Side-chain swaps in a minibinder against arginine N-succinyltransferase

The target was arginine N-succinyltransferase from Gammaproteobacteria: MVIRPAQHTDLQDILALAASAGTGLTTLPNDPVRIEDKIKNSVDAFSRDIVEPGPEYYFFVLEDDVTGKVVGTCALVAAVGMDEAFYTYKLSTVVNTSHDLGIYNKHKILVLCNDYTGTTEIATLYLSPDYRGGINGRLLAKSRFLFMADFPQRFADKVIAEMRGFSDEQGRSPFWESLGRRFFSMDFAKADAISGLGSNQFIAELMPQHPIYVDMLSDDARQAIGQVHPDTRPALAMLKREGFRYQNYVDIFDAGPTIEVPKDQIKTYRASRLLPIRLGKPEGDTESIMISNRRLQEFRTTVFETRIDTDELIVSTDVLDRLQVKEGDTVRAASLRNKR

The starting binder was: SLEERRKELFREFLDRAEELVNELPPDEFLKEFKELFASFMKNSEADAKYHYFAFMVFVFVTYLKNRWGTMQISDKDFADGVRDILKVFRKLLQ

Backbone model:
Amino acid sequence: MVIRPAQHTDLQDILALAASAGTGLTTLPNDPVRIEDKIKNSVDAFSRDIVEPGPEYYFFVLEDDVTGKVVGTCALVAAVGMDEAFYTYKLSTVVNTSHDLGIYNKHKILVLCNDYTGTTEIATLYLSPDYRGGINGRLLAKSRFLFMADFPQRFADKVIAEMRGFSDEQGRSPFWESLGRRFFSMDFAKADAISGLGSNQFIAELMPQHPIYVDMLSDDARQAIGQVHPDTRPALAMLKREGFRYQNYVDIFDAGPTIEVPKDQIKTYRASRLLPIRLGKPEGDTESIMISNRRLQEFRTTVFETRIDTDELIVSTDVLDRLQVKEGDTVRAASLRNKR
Amino acid sequence: SLEERRKELFREFLDRAEELVNELPPDEFLKEFKELFASFMKNSEADAKYHYFAFMVFVFVTYLKNRWGTMQISDKDFADGVRDILKVFRKLLQ
Repeated sequence: MVIRPAQHTDLQDILALAASAGTGLTTLPNDPVRIEDKIKNSVDAFSRDIVEPGPEYYFFVLEDDVTGKVVGTCALVAAVGMDEAFYTYKLSTVVNTSHDLGIYNKHKILVLCNDYTGTTEIATLYLSPDYRGGINGRLLAKSRFLFMADFPQRFADKVIAEMRGFSDEQGRSPFWESLGRRFFSMDFAKADAISGLGSNQFIAELMPQHPIYVDMLSDDARQAIGQVHPDTRPALAMLKREGFRYQNYVDIFDAGPTIEVPKDQIKTYRASRLLPIRLGKPEGDTESIMISNRRLQEFRTTVFETRIDTDELIVSTDVLDRLQVKEGDTVRAASLRNKR
Repeated sequence: SLEERRKELFREFLDRAEELVNELPPDEFLKEFKELFASFMKNSEADAKYHYFAFMVFVFVTYLKNRWGTMQISDKDFADGVRDILKVFRKLLQ
């Protein structure tokens, strides 16, 4: 298995992935024009000398190097909210108090905000069902952290992941179903006093003035706040082990949690080592090690059972061929398992 | 009444947005919707309430654009999402 940037020659394989998934949980569009455009944008991003994060989209594929087929995809968005605003709800507490009157009221609210503007997003992960159940999902997901470690100037100081929110067996979000009723119950008598300020140009002044009071949502909508879809639980667990944490930001549609981590605090990023690579048979207690060639346009990552606690990374000939490196070249390596 | 006039203006906005999503692919819809939204926000006959409702429609459409643009939802999911947004805000006029 090899992870590498998507190329124009991958178009048909990526379309086959989109088509084979059917109407299920796939997010890949079955649209050749859209996929070709994203490949083009990604190829352009890999070809440019970039010194700070912008609207770049880095598109990767997982290739079965035995069959030559593309069996998975993932992506990095270098900075969200640079072209269009990136909206989220922040779950906050409002306290209304008067010690003179003995009043203390505490409410949880959802406040529309753009607090993640300019952060890096890990996105667009899909793995063919035929390749699930092993290490491929972790390899696909975590390879992006090796890429960030080699090219840190291309990514923001904070990295986020949007986790799919809870939905029922019919695909309906109880949060979304409840949200429409909340808009009806908003008290616009106070908004009329503010509208005396009198301009369509003051949209930004409206954002913090109309919070959604959590107590006004249905019971099942309230319980859905910050809760992931059951199918997303393994991905959430893996990202929490990487250091991602929920910070009270939720999706504006399904209330799914957005989790975040400082880039340099990502465990795979921090634990990665630069090692010279050498042919041999690794001996002793081996483990699954991700290995990156550290190249930009020719970026390649693979996995091999070896040891990382050595002065040299001992591999087979196949690993050199997958990474397109020679003995003595410096590679980046990290354990696929996050140790306790 | 003024409130009935304001409701009708907002209903026209929702109706036009629905026509656009039914007739156009997502990238063309987004271009036309941006103009529709800008036009509605300049209409001084609408009050702050219906400007806020239109702004929230714009926020949810921008959310769908972001996820569609990063290949997190399909063209069908985008269009269905827009229709779901419009359905929610139509209920506010009943």

All structures and outcomes here were predicted by computation, and none was measured in an experiment.

The first candidate combined the binder swaps A48→D and Y52→F in helix 3. A48 had grazed target A191 and S195, while Y52 lay against target M186, F188, L206 and H210. The prediction was no real gain or loss, so the start remained the running best. D48 hydrogen-bonded to the target's D192 backbone and F52 kept only F188 and H210, changes that may have offset each other.

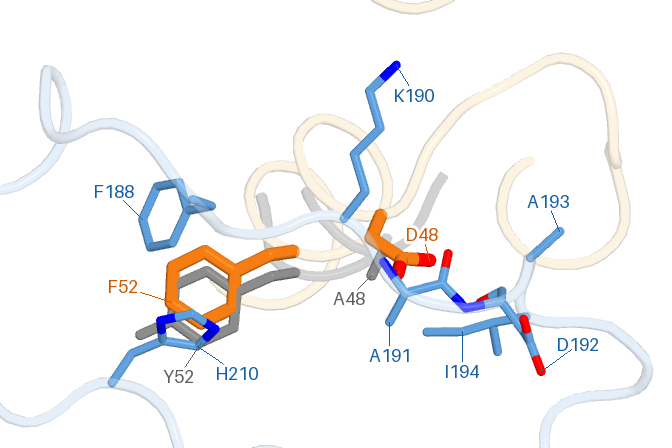
Y52→F and A48→D near target F188, A191, D192 and H210, with old side chains gray, new ones orange and target residues blue. Here and below, any dashes link polar atoms that lie close in one sampled model; the discussion ignores those that don't recur across predictions.

Next came M41→Y in helix 2 and W68→F in helix 3. M41 had no steady partner, while W68 rested on target R34 and bonded to it through the backbone. The computed verdict was destabilizing for binding. The variant could not be placed reliably on the target, leaving no contacts to explain the loss.

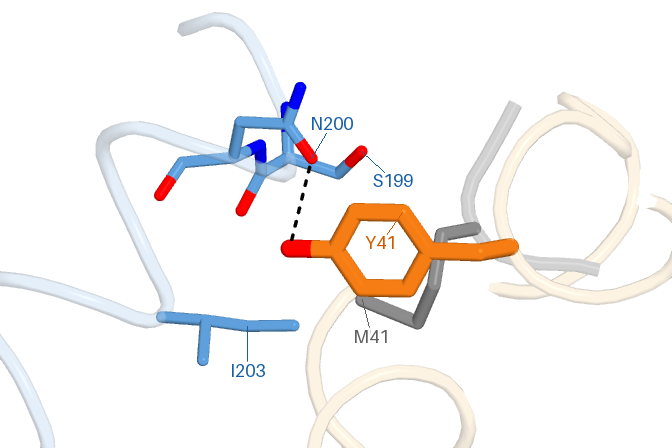
M41→Y near target S199, N200 and I203.

N66→H replaced a helix 3 asparagine that had hydrogen-bonded to the backbone of target A85. Engineered into the running best, it was predicted to tighten binding greatly and was carried forward. H66 packed against target V80 and F86 and hydrogen-bonded to target E121, as did binder Q72. Histidine probably suited this mixed patch because its ring offers both a flat packing face and polar nitrogens.

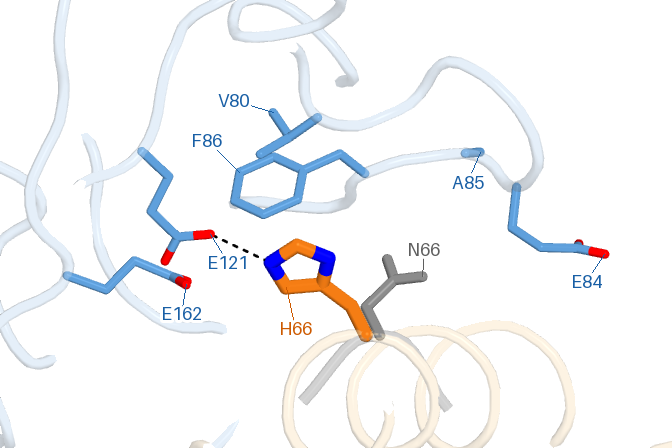
N66→H among target V80, A85, F86 and E121.

I73→L changed a residue in the loop after helix 3 that had only brushed target T27 and R34. Modelled recognition of the target was about equal to that of the running best, so I73 stayed. L73 made a backbone hydrogen bond to R34, while binder K65 lost its salt bridge to target E84. This lightly engaged side chain seemed to matter little.

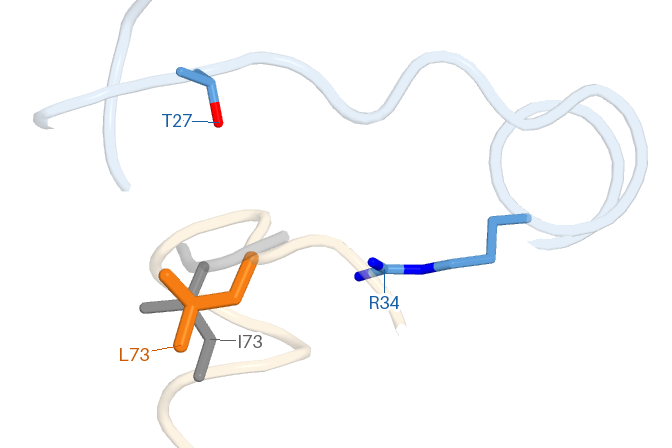
I73→L beside target T27 and R34.

F53→L in helix 3 was paired with M71→R in the loop. F53 had contacted target F183 and F188, and M71 had nestled among target P29, K38, Y57, F59 and T124. Affinity was estimated to be far lower than that of the running best, and no dependable bound structure emerged. Losing an aromatic ring or putting a positive charge near K38 could each have been responsible.

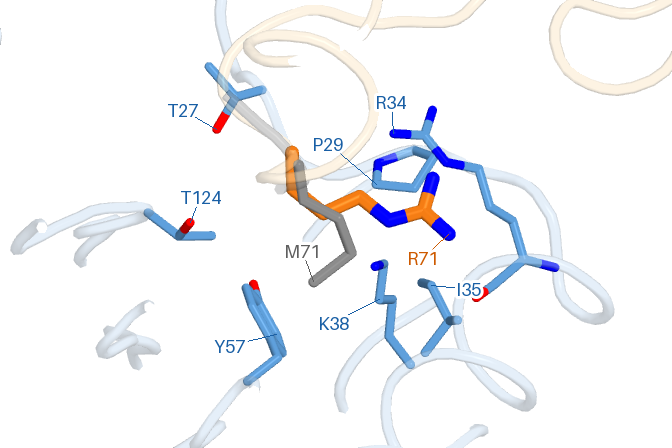
M71→R, laid onto the earlier design's pose, near target P29, K38 and Y57.

Another candidate carried T70→S, at the end of helix 3, and I73→V. T70 had touched target V77 and made backbone hydrogen bonds to target Y57 and T124, while I73 skimmed target T27 and R34. This one was dropped, with much weaker predicted binding. Both new residues made only glancing contacts. Since position 73 had tolerated leucine, the loss of threonine's methyl group was the likelier cause, though it was not tested alone.

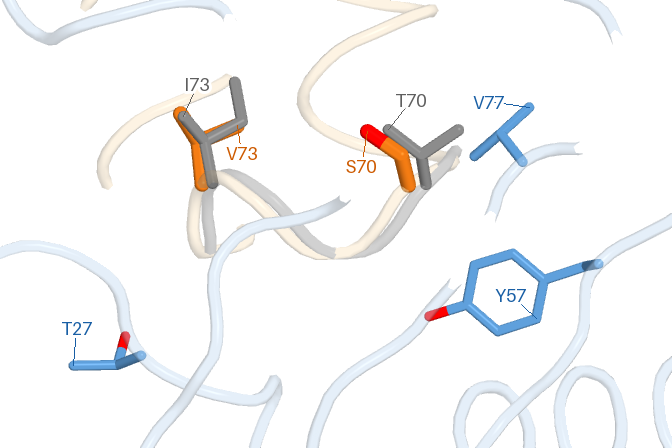
T70→S and I73→V near target T27, Y57 and V77.

M71→G was tried with L92→R in helix 4. M71 had filled the target's P29, K38 and Y57 pocket, and L92 had leaned on target F183 and F184. The predicted verdict was strongly destabilizing. G71 scarcely reached the pocket, while R92 kept F184 but sat beside the positive target R181. Lost packing, a looser loop and charge repulsion were all plausible costs.

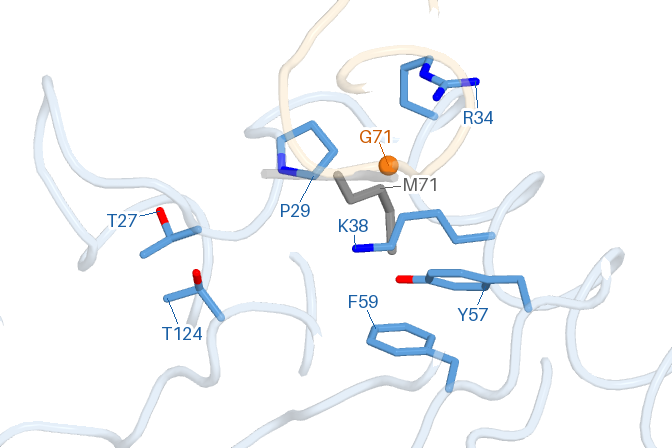
M71→G near target P29, K38, Y57 and F59.

I85→G and F89→M both fell in helix 4, where I85 had met target W176 and F253, and F89 had met target F183. Built into the running best, they loosened modelled binding severely. G85 hardly reached W176, M89 lay against target F183 and F184, and binder F60 lost target L179 and I252. Glycine may have opened a cavity and weakened the helix, although F89→M could have contributed.

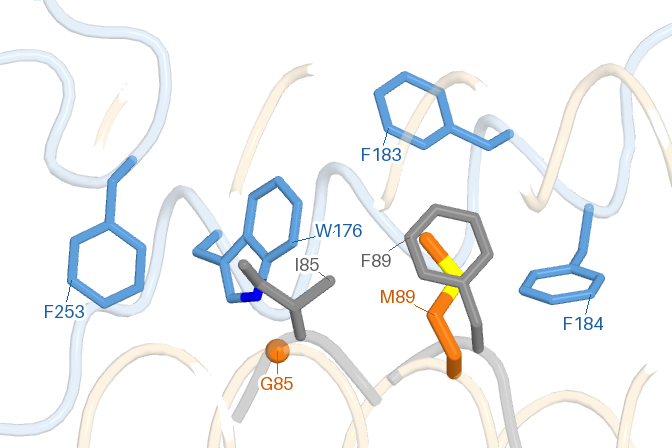
F89→M and I85→G near target W176, F183, F184 and F253.

Also in helix 4, V88→N was combined with L92→R. V88 had sat against target W176, and L92 against target F183 and F184. Predicted recognition was far poorer than in the running best. With no trustworthy placement to inspect, it could only be inferred that an amide and a charge suited this aromatic surface badly.

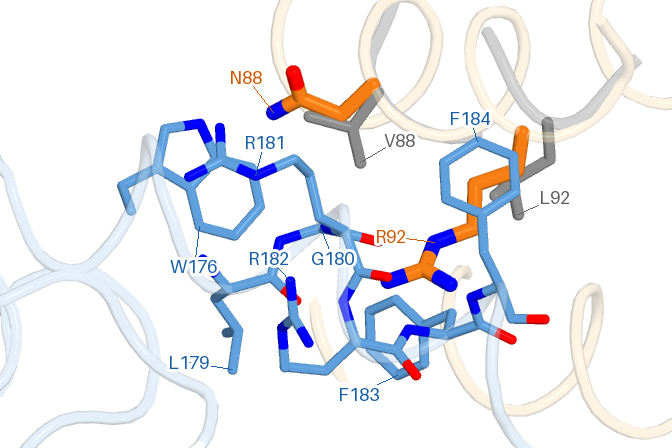
L92→R and V88→N, laid onto the earlier design's pose, near target W176, R181 and F184.

F53→M and F60→W altered helix 3. F53 had touched target F183 and F188, while F60 was surrounded by target W176, L179, F183, I252 and F253. Estimated affinity was lower than that of the running best. W60 kept those partners and hydrogen-bonded to the I252 backbone, but M53 held no steady contact and binder M56 lost target L112. The missing ring at 53 was a likely cause, though tryptophan's bulk was not ruled out.

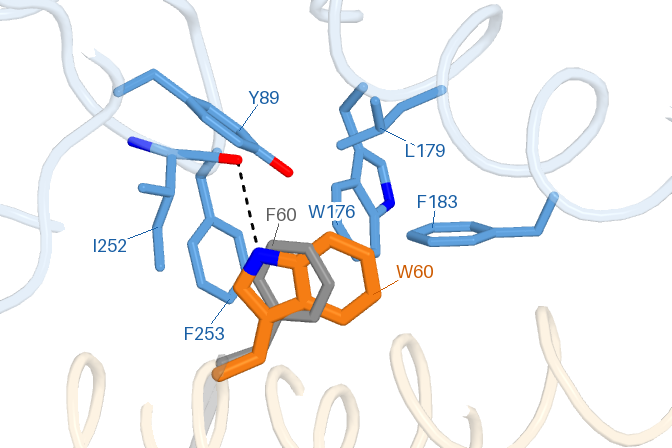
F60→W among target W176, L179, F183, I252 and F253.

M71→F and L92→F changed the residues facing the target's P29 pocket and its F183 and F184 pair, respectively. Predicted binding showed little gain or loss, and neither swap was kept. F71 contacted target L28, P29, R34, I35 and K38, and F92 retained F184. A ring could apparently stand in for methionine by supplying similar nonpolar bulk.

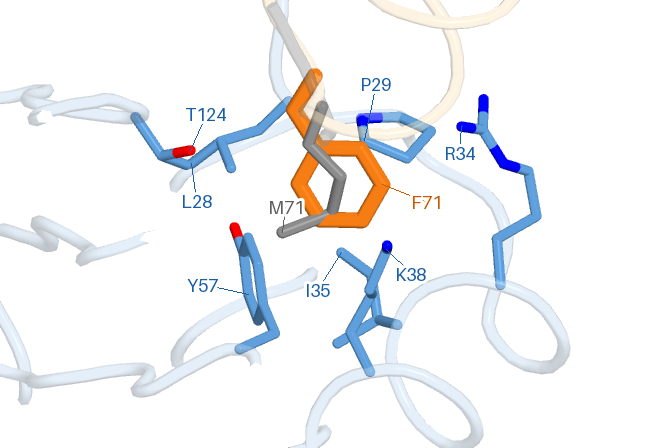
M71→F among target L28, P29, R34, I35 and K38.

G69→N, late in helix 3, came with L92→T. G69 had made a backbone hydrogen bond to target K38, and L92 had covered target F183 and F184. The computed verdict was stabilizing, making this the running best. N69 kept the bond and T92 kept only F184, while binder L30 gained target E84 and binder Y63 gained target F86 and E162. The swapped residues' own contacts did not explain the gain, though replacing glycine may have steadied the backbone.

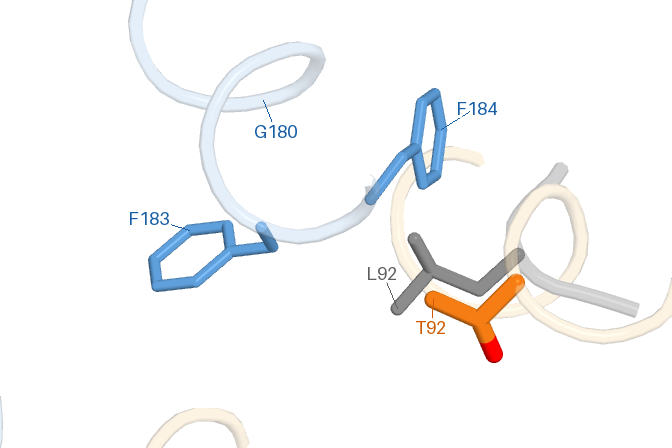
L92→T near target G180, F183 and F184.

F53→Y and Y63→K followed in helix 3. F53 had rested on target F183 and F188. Y63 had touched target F86, D251, I252 and F253, with hydrogen bonds to E162 and D251. Together the swaps tightened predicted binding, and both were carried forward. Y53 kept its packing and hydrogen-bonded to the F183 backbone. K63 still lay along F86, I252 and F253, bonded to the target's Y87 backbone and formed a salt bridge with E162. Either may have helped by adding polar bonds while preserving nonpolar contact.

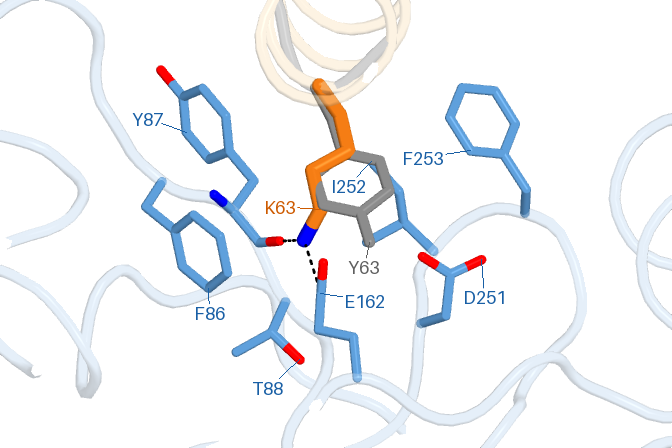
Y63→K among target F86, Y87, E162, D251 and F253.

The next candidate joined K34→L in helix 2 with L64→G in helix 3. K34 had formed a salt bridge with target E84, and L64 had abutted target F253. Modelled recognition was poorer than in the running best. L34 found no steady partner and G64 only grazed F253, so the cost could have come from the lost charge pair, lost packing or a more flexible helix.

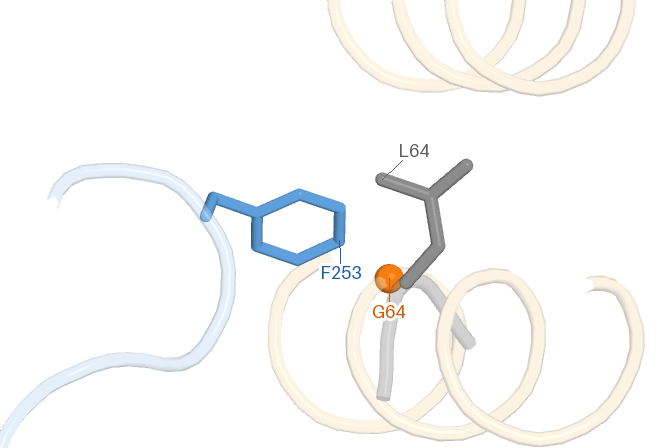
L64→G beside target F253.

K42→E in helix 2 and H51→K in helix 3 replaced residues that had touched target G198 and S195, respectively. Affinity was estimated to be close to that of the running best, which stayed unchanged. Neither new residue held a contact, suggesting that the old ones had contributed little.

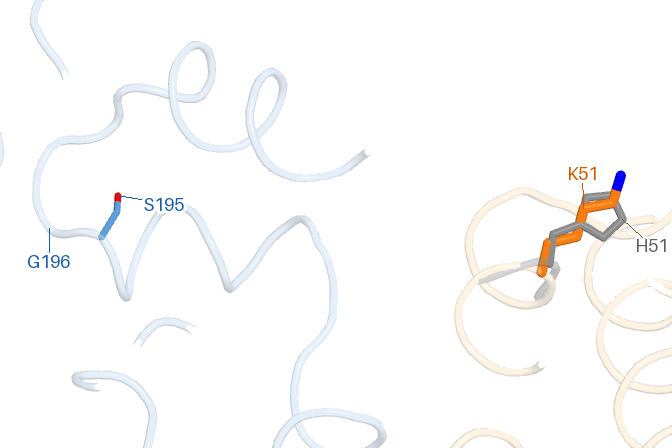
H51→K near target S195 and G196.

V59→L in helix 3 was paired with D75→N in helix 4. V59 had fitted against target Y87 and L112, while D75 formed a salt bridge with target R34 despite lying near the like-charged target D31. The candidate was dropped, as it was predicted to bind far worse. N75 traded the bridge for a hydrogen bond to D31. L59 added target I252, but binder F37 lost target I203 and binder Y53 lost its bond to the target backbone. The missing bridge, crowding by leucine or both may have been to blame.

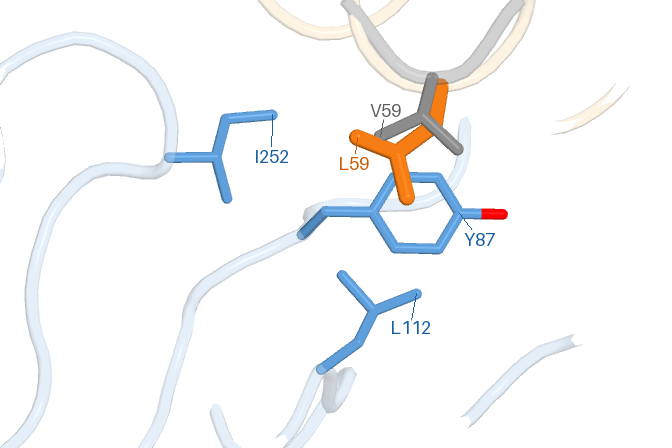
V59→L near target Y87, L112 and I252.

K63→F replaced the lysine that had paired with target E162 and bonded to the target's Y87 backbone. The predicted verdict was destabilizing, so K63 stayed. F63 packed against target F86, Y87, D251, I252 and F253 but made neither polar bond. This single swap suggested that extra packing could not replace a charged tip beside the target's acidic residues.

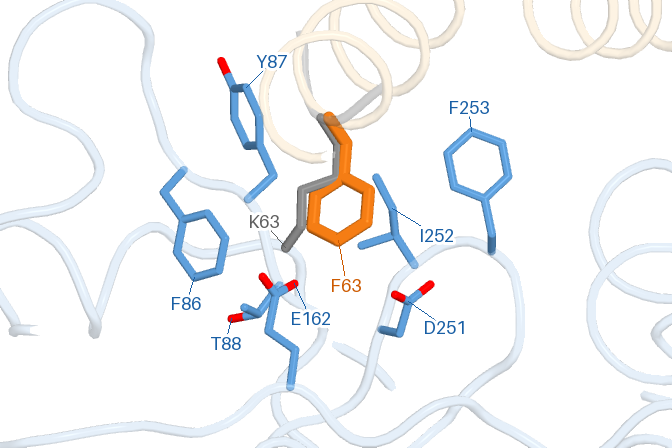
K63→F among target F86, Y87, E162, D251 and F253.

The best design overall carried F53→Y, Y63→K, N66→H, G69→N and L92→T, and was predicted to bind far better than the start: SLEERRKELFREFLDRAEELVNELPPDEFLKEFKELFASFMKNSEADAKYHYYAFMVFVFVTKLKHRWNTMQISDKDFADGVRDILKVFRKTLQ

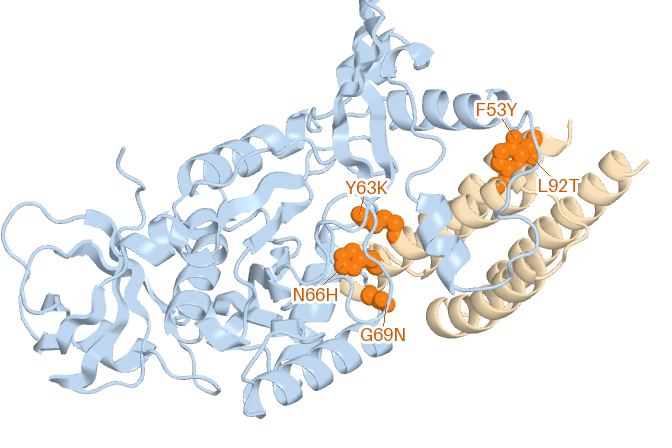
The final complex, with the target pale blue, the binder pale orange and side chains that differ from the start as orange spheres.

For this target, the predictions favored a hydrophobic face on helices 3 and 4, with polar groups placed to meet specific partners. The clearest preferences came from single swaps: histidine over asparagine at binder position 66, facing target V80, F86 and E121, and lysine over phenylalanine at 63, facing target E162.

Paired swaps gave less certain guidance. In the binder, they favored an aromatic ring at 53, nonpolar bulk such as methionine or phenylalanine at 71, and an uncharged residue at 92, with T92 alongside N69 faring best. They also supported keeping binder F60, L64, I85, V88 and F89 against the target's W176, F183 and F253 patch, the compact binder V59 and T70, and the salt bridges from binder K34 and D75 to target E84 and R34. Binder positions 42, 48 and 51 looked more forgiving. The predictions argued against glycine in place of a packing side chain, asparagine at 88, and arginine at 71 or 92, where the target already had positive charges nearby.